Reshaping a minibinder for a Rhodococcus opacus protein

The target was the DUF3263 domain-containing protein from Rhodococcus opacus.

Target sequence: MNRTDRQIARFVVMWAPFGWPPEDNAFVEFGMTSERLYSRCIEIIAVARRNHDLAHEEQTLVSRLAAVLMRRRVARLSERVA

Starting binder: MSEIIRKLIKFVLKILKNKGDPRKNFREYLKKIDEFAKEVKSSGIPPEEKKAAKELFEEMYDYLFFYPQ

Predicted starting complex, target first:
């Protein structure tokens, strides 16, 4: 797993108890909007899926990232109820 | 929001809340995801809900694929 992908995944996972990373924090760390950060996380998982040499810790990190993406989607769907 | 989507959300939250080892239920989860996907495909629900469900299915598959041994 390349270094930048690990840094992004760790950042998103670290924010997870609070929700999706705030726009300002994503911009300061990576120069990304909230939606661009999401699209990048999708790409990180796609690349990781094709990597046969992921360490156990990297597999765990990507699993946690995938869970965050699912929670984000559920939250956004639930917001449309109002 | 369509009832199919409400059921799907409950299923996702159940998987994410599950304190047990998802590998023990892995085959059952994959089967249920496939059943949801077929129901969504044949439904008359709004296109934006179909798109959201398809993206959620892919995220669920990724989660299960990377679950640590």
């Amino acid at each position: 797993m390349n270094r930048t992908d690990r840094q992004i995944a760790r950042f998103v996972v670290m924010w997870a108890p609070f929700g999706w990373p705030p726009e300002d924090n994503a911009f300061v760390e990576f120069g990304m909007t909230s939606e661009r950060l999401y699209s990048r996380c999708i790409e990180i998982i796609a690349v990781a899926r094709r990597n046969h040499d992921l360490a156990h810790e990297e597999q765990t990190l990507v699993s946690r990232l995938a869970a965050v993406l699912m929670r984000r989607r559920v939250a956004r769907l639930s917001e449309r109820v109002a | 929001m369509s009832e199919i989507i409400r059921k799907l959300i409950k299923f996702v939250l159940k998987i994410l809340k599950n304190k047990g080892d998802p590998r023990k239920n892995f085959r059952e989860y994959l089967k249920k995801i496939d059943e949801f996907a077929k129901e969504v495909k044949s439904s008359g629900i709004p296109p934006e809900e179909k798109k959201a469900a398809k993206e959620l299915f892919e995220e669920m598959y990724d989660y299960l694929f990377f679950y640590p041994q």

All structures here were computed, and each substitution's effect was inferred from those predictions rather than measured.

The first step put glutamate in place of Asp62, a residue in the binder's third helix that touched the target's Ile45 and formed a salt bridge with its Arg49. This was predicted to be detrimental to binding, so the starting design remained the baseline. Glutamate kept both contacts, leaving the drop unexplained.

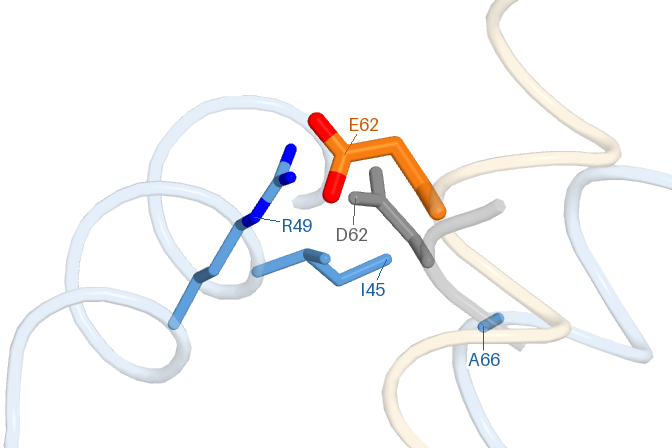
Glutamate in place of Asp62 near target Ile45 and Arg49, with the old side chain gray, the new one orange and target residues blue. Dashes in these pictures mark polar contacts in a single prediction; some don't hold up in repeat predictions, and the text doesn't count them.

Next came tryptophan in place of both Leu16 and Phe66. Leu16, in the first helix, lay against target Ala67, Met70 and Arg71, and Phe66, in the third, against target Ala48, Arg49, Val62 and Ser63. The modeled complex suggested much looser binding, with no reliable placement of the binder. Either bulky ring may have overfilled its site.

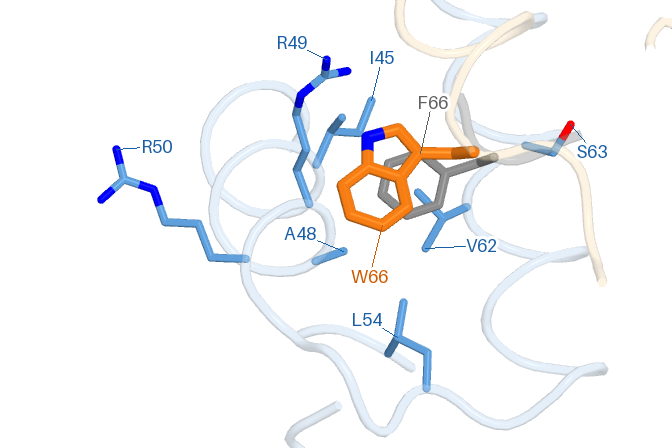
Tryptophan in place of Phe66, overlaid on the earlier pose near target Ala48, Arg49 and Val62.

Tyrosine in place of Asp62 and glutamine in place of Phe66 altered both residues around the target's Arg49 just described. This variant was predicted to be a far weaker binder, and its position was uncertain. Losing a charge pair and a hydrophobic ring together was plausibly too costly.

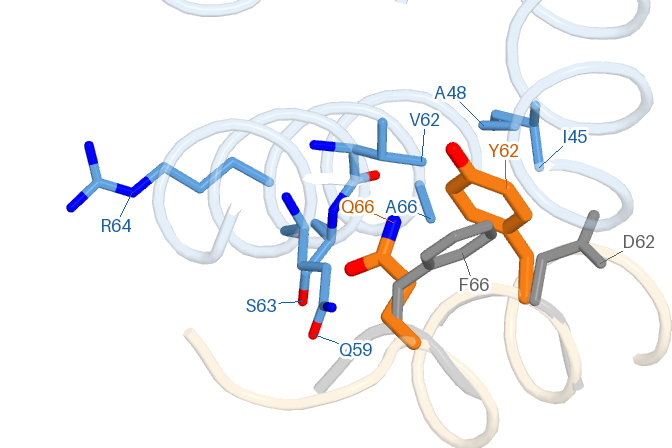
Tyrosine in place of Asp62 and glutamine in place of Phe66, overlaid on the earlier pose near target Ile45 and Val62.

The next step tried arginine in place of Glu59 and aspartate in place of Tyr63, both in the third helix. Glu59 hydrogen-bonded to target Tyr38, touched Leu69 and paired with Arg73, while Tyr63 covered target Ala66, Ala67 and Met70. Computationally, this weakened binding sharply. The binder shifted, and although Asp63 reached target Arg73, Arg59 brought a like charge beside it. Repulsion and lost aromatic packing probably both mattered.

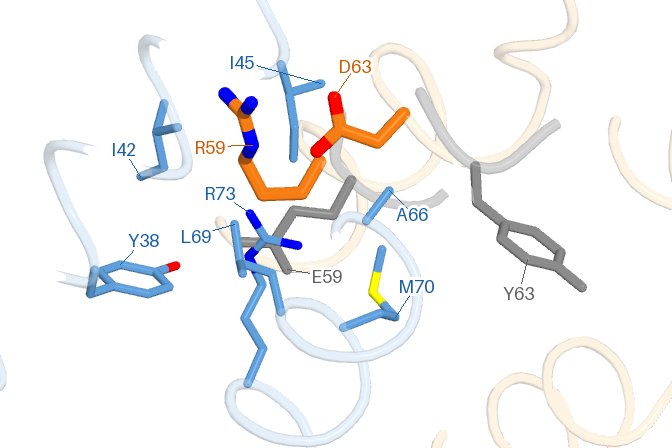
Arginine in place of Glu59 and aspartate in place of Tyr63, near target Met70 and Arg73.

Leucine in place of Ala52 enlarged a third-helix residue resting on target Leu77. In a word, the prediction was worse. Leucine kept that contact, but the binder's Phe65 left target Arg49, so the extra bulk may have nudged the helix.

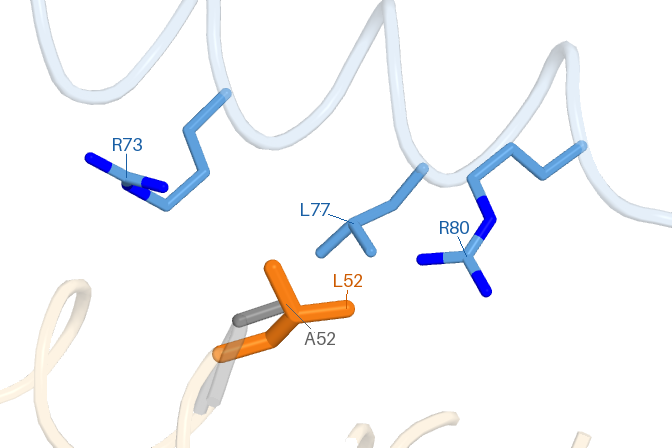
Leucine in place of Ala52, near target Leu77.

Tyrosine in place of Leu16 came with proline in place of Glu59, changing the residues beside target Arg71 and Arg73, respectively. Here was the deal: predicted binding was far worse. Tyr16 kept leucine's partners, but Pro59 touched only target Met70. Proline discarded the polar contacts and tends to disrupt helices, making it the likelier culprit.

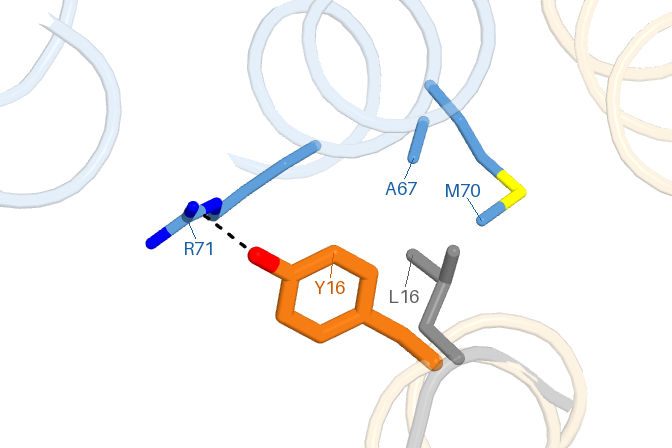
Tyrosine in place of Leu16, near target Ala67, Met70 and Arg71.

Glutamate in place of Met60, which lay against target Met70, was combined with tryptophan in place of Phe66, near target Val62. The pair was predicted to be highly detrimental. The binder moved, and neither new residue held a steady contact. A charge probably suited that greasy patch poorly, though tryptophan may have contributed.

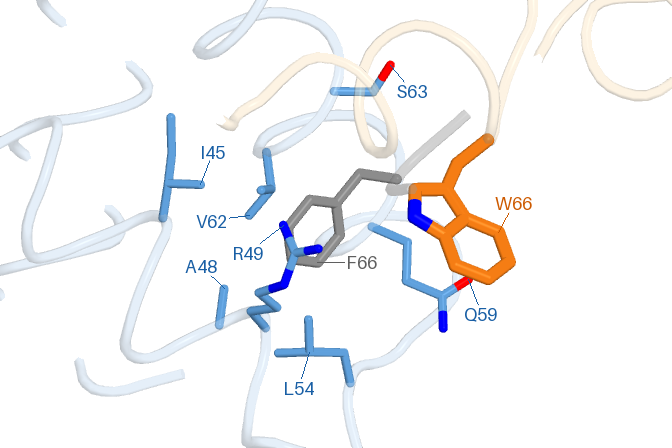
Tryptophan in place of Phe66, near target Ala48, Arg49 and Val62.

Tryptophan in place of Phe65 enlarged a third-helix ring leaning on target Arg49. The model suggested essentially unchanged binding, and the baseline stayed. Tryptophan made the same contact, so this spot seemed to have room to spare.

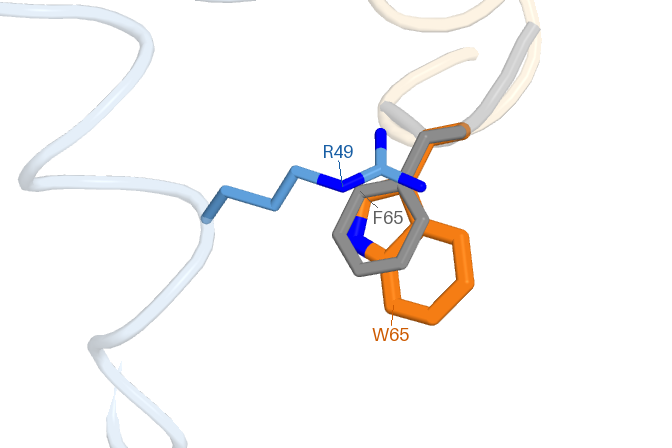
Tryptophan in place of Phe65, near target Arg49.

Tyrosine in place of Glu55 removed a third-helix salt bridge to target Arg73. The variant was predicted to be a stronger binder and became the baseline. Tyr55 lay against target Ile42 and Arg73, and the binder's Tyr63 gained a backbone hydrogen bond to target Ser63. Glu59 also lost its bridge to that arginine, so aromatic packing apparently outweighed both charge pairs.

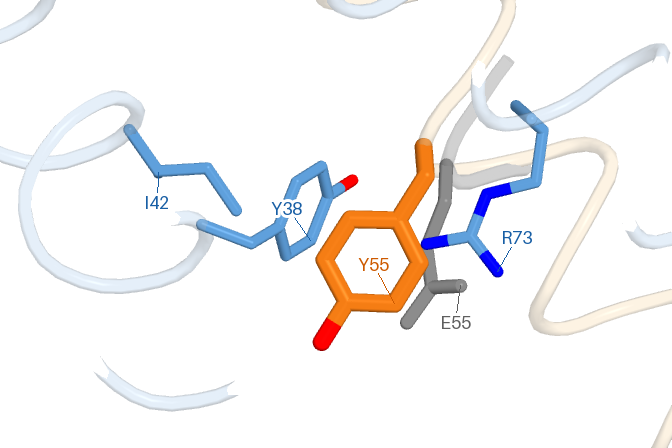
Tyrosine in place of Glu55, near target Ile42 and Arg73.

Then came arginine in place of Glu48, a third-helix residue grazing target Arg80, and glutamine in place of Asp62, the partner of target Arg49. This was predicted to weaken binding. Arg48 set positive charge beside target Arg80, and Gln62 kept target Ile45 but lost the salt bridge. Either electrostatic change could have been responsible.

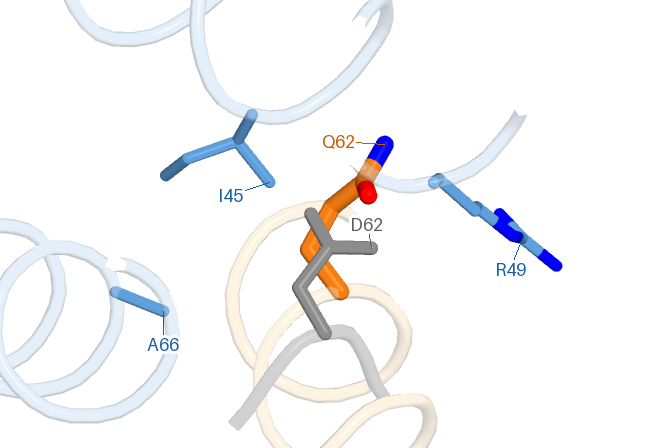
Glutamine in place of Asp62, near target Ile45 and Arg49.

Aspartate in place of Glu49 and glutamine in place of Glu58 changed two third-helix residues without steady target contacts. The one-word forecast was better, and both entered the baseline. Asp49 formed a salt bridge with target Arg80, while Gln58 only brushed target Arg49. The bridge seemed the likelier cause, though neither substitution was tested alone.

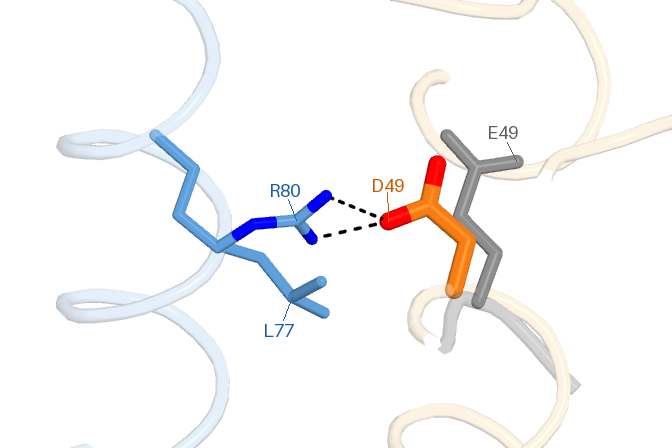
Aspartate in place of Glu49, near target Leu77 and Arg80.

Glutamate in place of Tyr55, which touched target Ile42 and Arg73, was paired with leucine in place of Glu59, which touched target Tyr38 and Leu69. The upshot was about the same predicted binding, and the baseline stood. Glu55 took over the hydrogen bond to target Tyr38 and bridged to Arg73, while Leu59 nestled among target Ile42, Ala66, Leu69 and Met70. The positions appeared to have traded polar and hydrophobic roles.

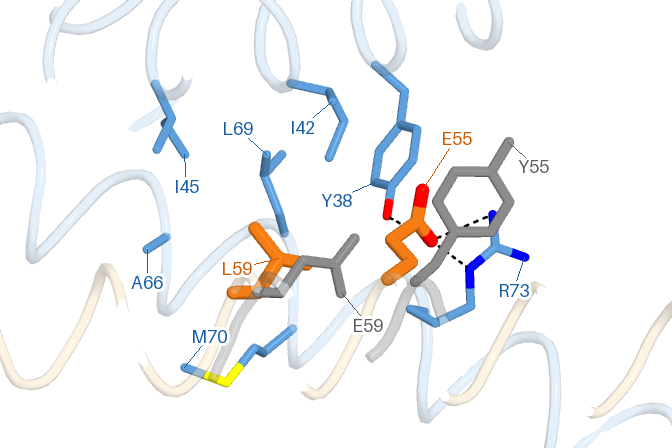
Glutamate in place of Tyr55 and leucine in place of Glu59, near target Tyr38, Ile42 and Arg73.

Leucine in place of Glu59 was then tried alone, again removing that glutamate's hydrogen bond to target Tyr38. It was predicted to be detrimental. Leucine found the same hydrophobic partners, but Tyr55 lost target Ile42 and Arg73. Leu59 apparently needed Glu55 to compensate, suggesting that this patch favored an acid at one of the two positions.

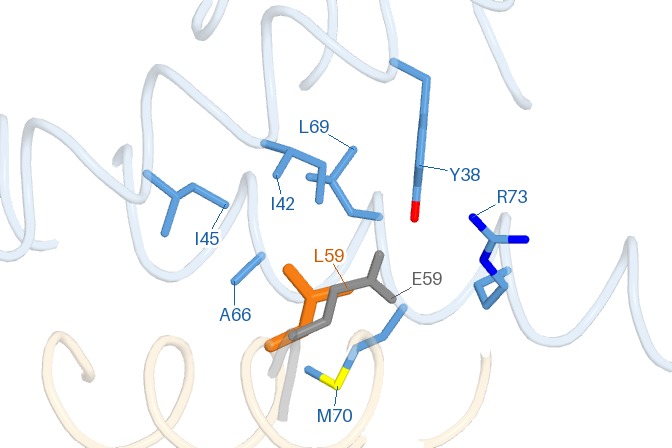
Leucine in place of Glu59, near target Ile42, Ala66, Leu69 and Met70.

Isoleucine in place of Glu59, the partner of target Tyr38, came with leucine in place of Tyr67, a loop residue skimming target Ser63. The model indicated much looser binding. The binder slid, putting Ile59 against target Met70, Arg73 and Val74, and Leu67 against target Ala66. The missing acid and the branched side chain may both have unsettled the helix.

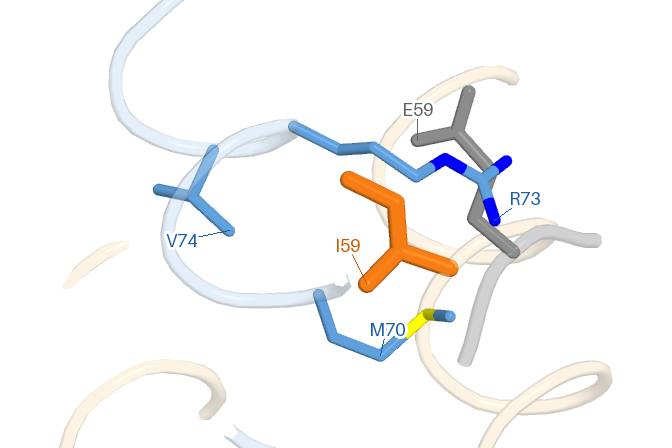
Isoleucine in place of Glu59 near target Met70, Arg73 and Val74, with the old binder overlaid on the new pose.

Next were valine in place of Met1, which grazed target Leu77 and Ser78, and isoleucine in place of Phe66, by now surrounded by target Ala48, Arg49, Leu54, Gln59, Val62 and Ser63. This variant was predicted to bind far more weakly. The pose changed, Val1 held no steady contact, and Ile66 reached only target Val62. Isoleucine probably could not fill the ring's space.

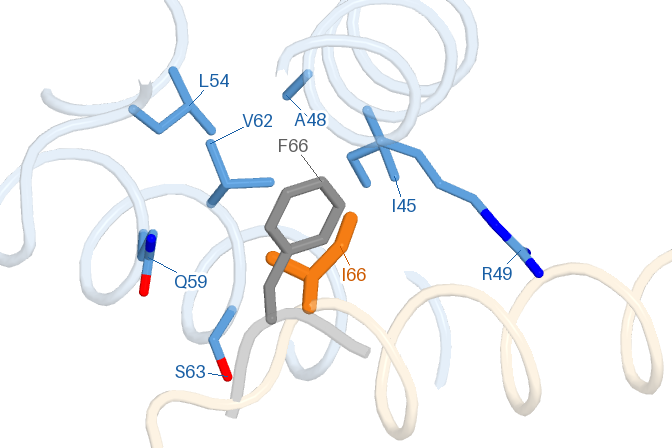
Isoleucine in place of Phe66, near target Arg49, Leu54 and Val62.

Threonine in place of Val12 added a hydroxyl where the first helix met target Met70 and Val74. Binding was predicted to stay about level, and valine was retained. Threonine kept both contacts, presumably because its shape resembles valine's.

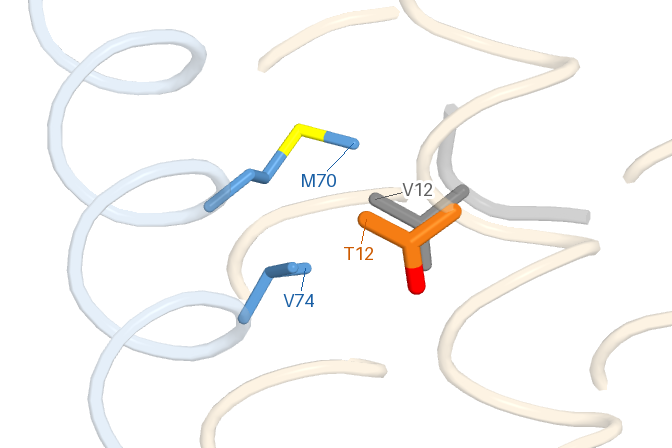
Threonine in place of Val12, near target Met70 and Val74.

Asparagine went in place of both Lys17, a first-helix residue with no steady contact, and Asp49, the partner of target Arg80. In a word, predicted binding was better, and this became the baseline. Asn17 and the backbone of Leu16 hydrogen-bonded to target Arg71, while Asn49 hydrogen-bonded to target Arg80 and touched Leu77. Neutral amides seemed to suit both arginines, though the credit could not be divided.

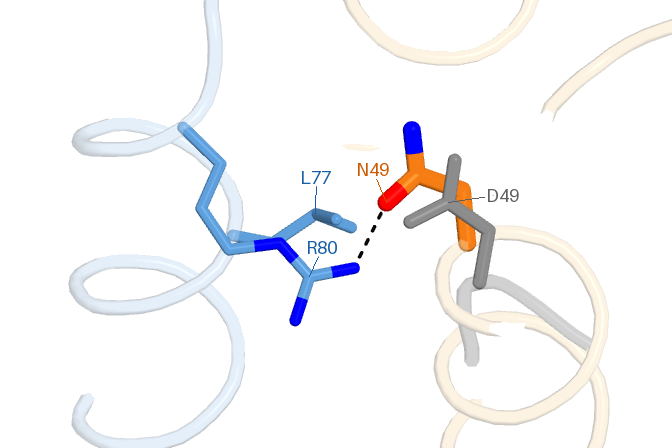
Asparagine in place of Asp49, near target Leu77 and Arg80.

Glutamate in place of Tyr55 was tried by itself, with the ring now resting only on target Arg73. The bottom line was worse predicted binding. The salt bridge returned, but Asn49 lost target Leu77. With Glu59 present, a second acid again seemed less useful than a ring.

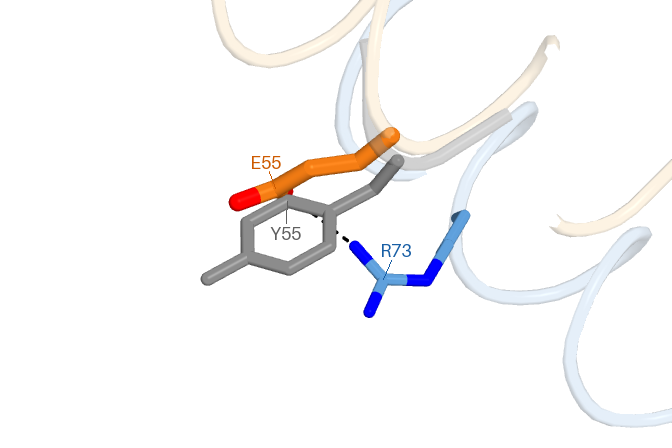
Glutamate in place of Tyr55, near target Arg73.

Tryptophan in place of Arg6 changed a first-helix residue that just reached target Val81. It was predicted to be detrimental. The ring settled on that valine and some central contacts returned, but Ile5 and Asn49 lost target Leu77, and Ile9 lost target Ser78. Bulk at this edge may have tilted the binder.

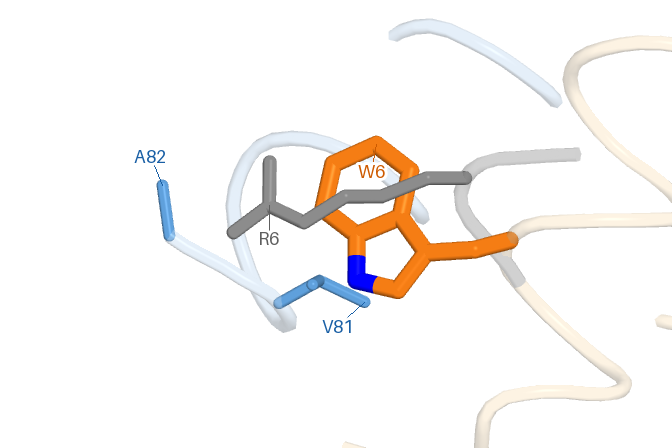
Tryptophan in place of Arg6, near target Val81 and Ala82.

The best design overall carried Asn17, Asn49, Tyr55 and Gln58. It had a confidently modeled interface and was predicted to bind far better than the start.

Final binder: MSEIIRKLIKFVLKILNNKGDPRKNFREYLKKIDEFAKEVKSSGIPPENKKAAKYLFQEMYDYLFFYPQ

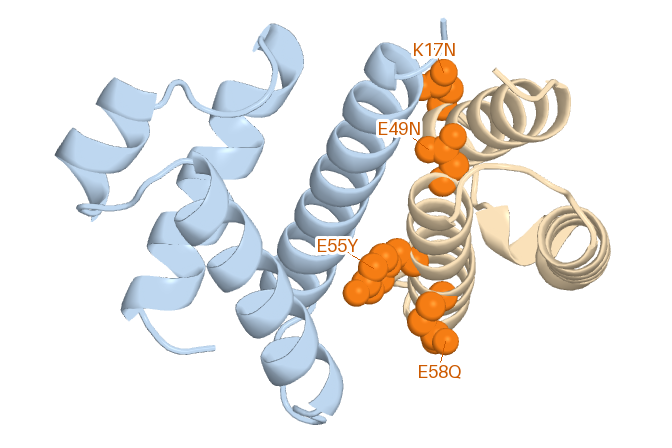
The final complex, with the target pale blue, the binder pale orange and the changed side chains as orange spheres.

The predictions favored a hydrophobic core, with binder Ile5, Ile9, Val12, Leu13, Leu16, Ala52, Leu56 and Tyr63 covering the target's Met70, Val74 and Leu77. Around it, they favored asparagines at binder positions 17 and 49 for target Arg71 and Arg80, and tyrosine at 55 with glutamate at 59 for target Arg73. Asp62 and Phe66 were best left alone, although Phe66 was only ever changed alongside another residue. The predictions argued against extra bulk at binder positions 6 and 52, and against having no acid at either 55 or 59. Less directly, they disfavored positive charges facing the target's arginines, charges in the core and proline within the third helix.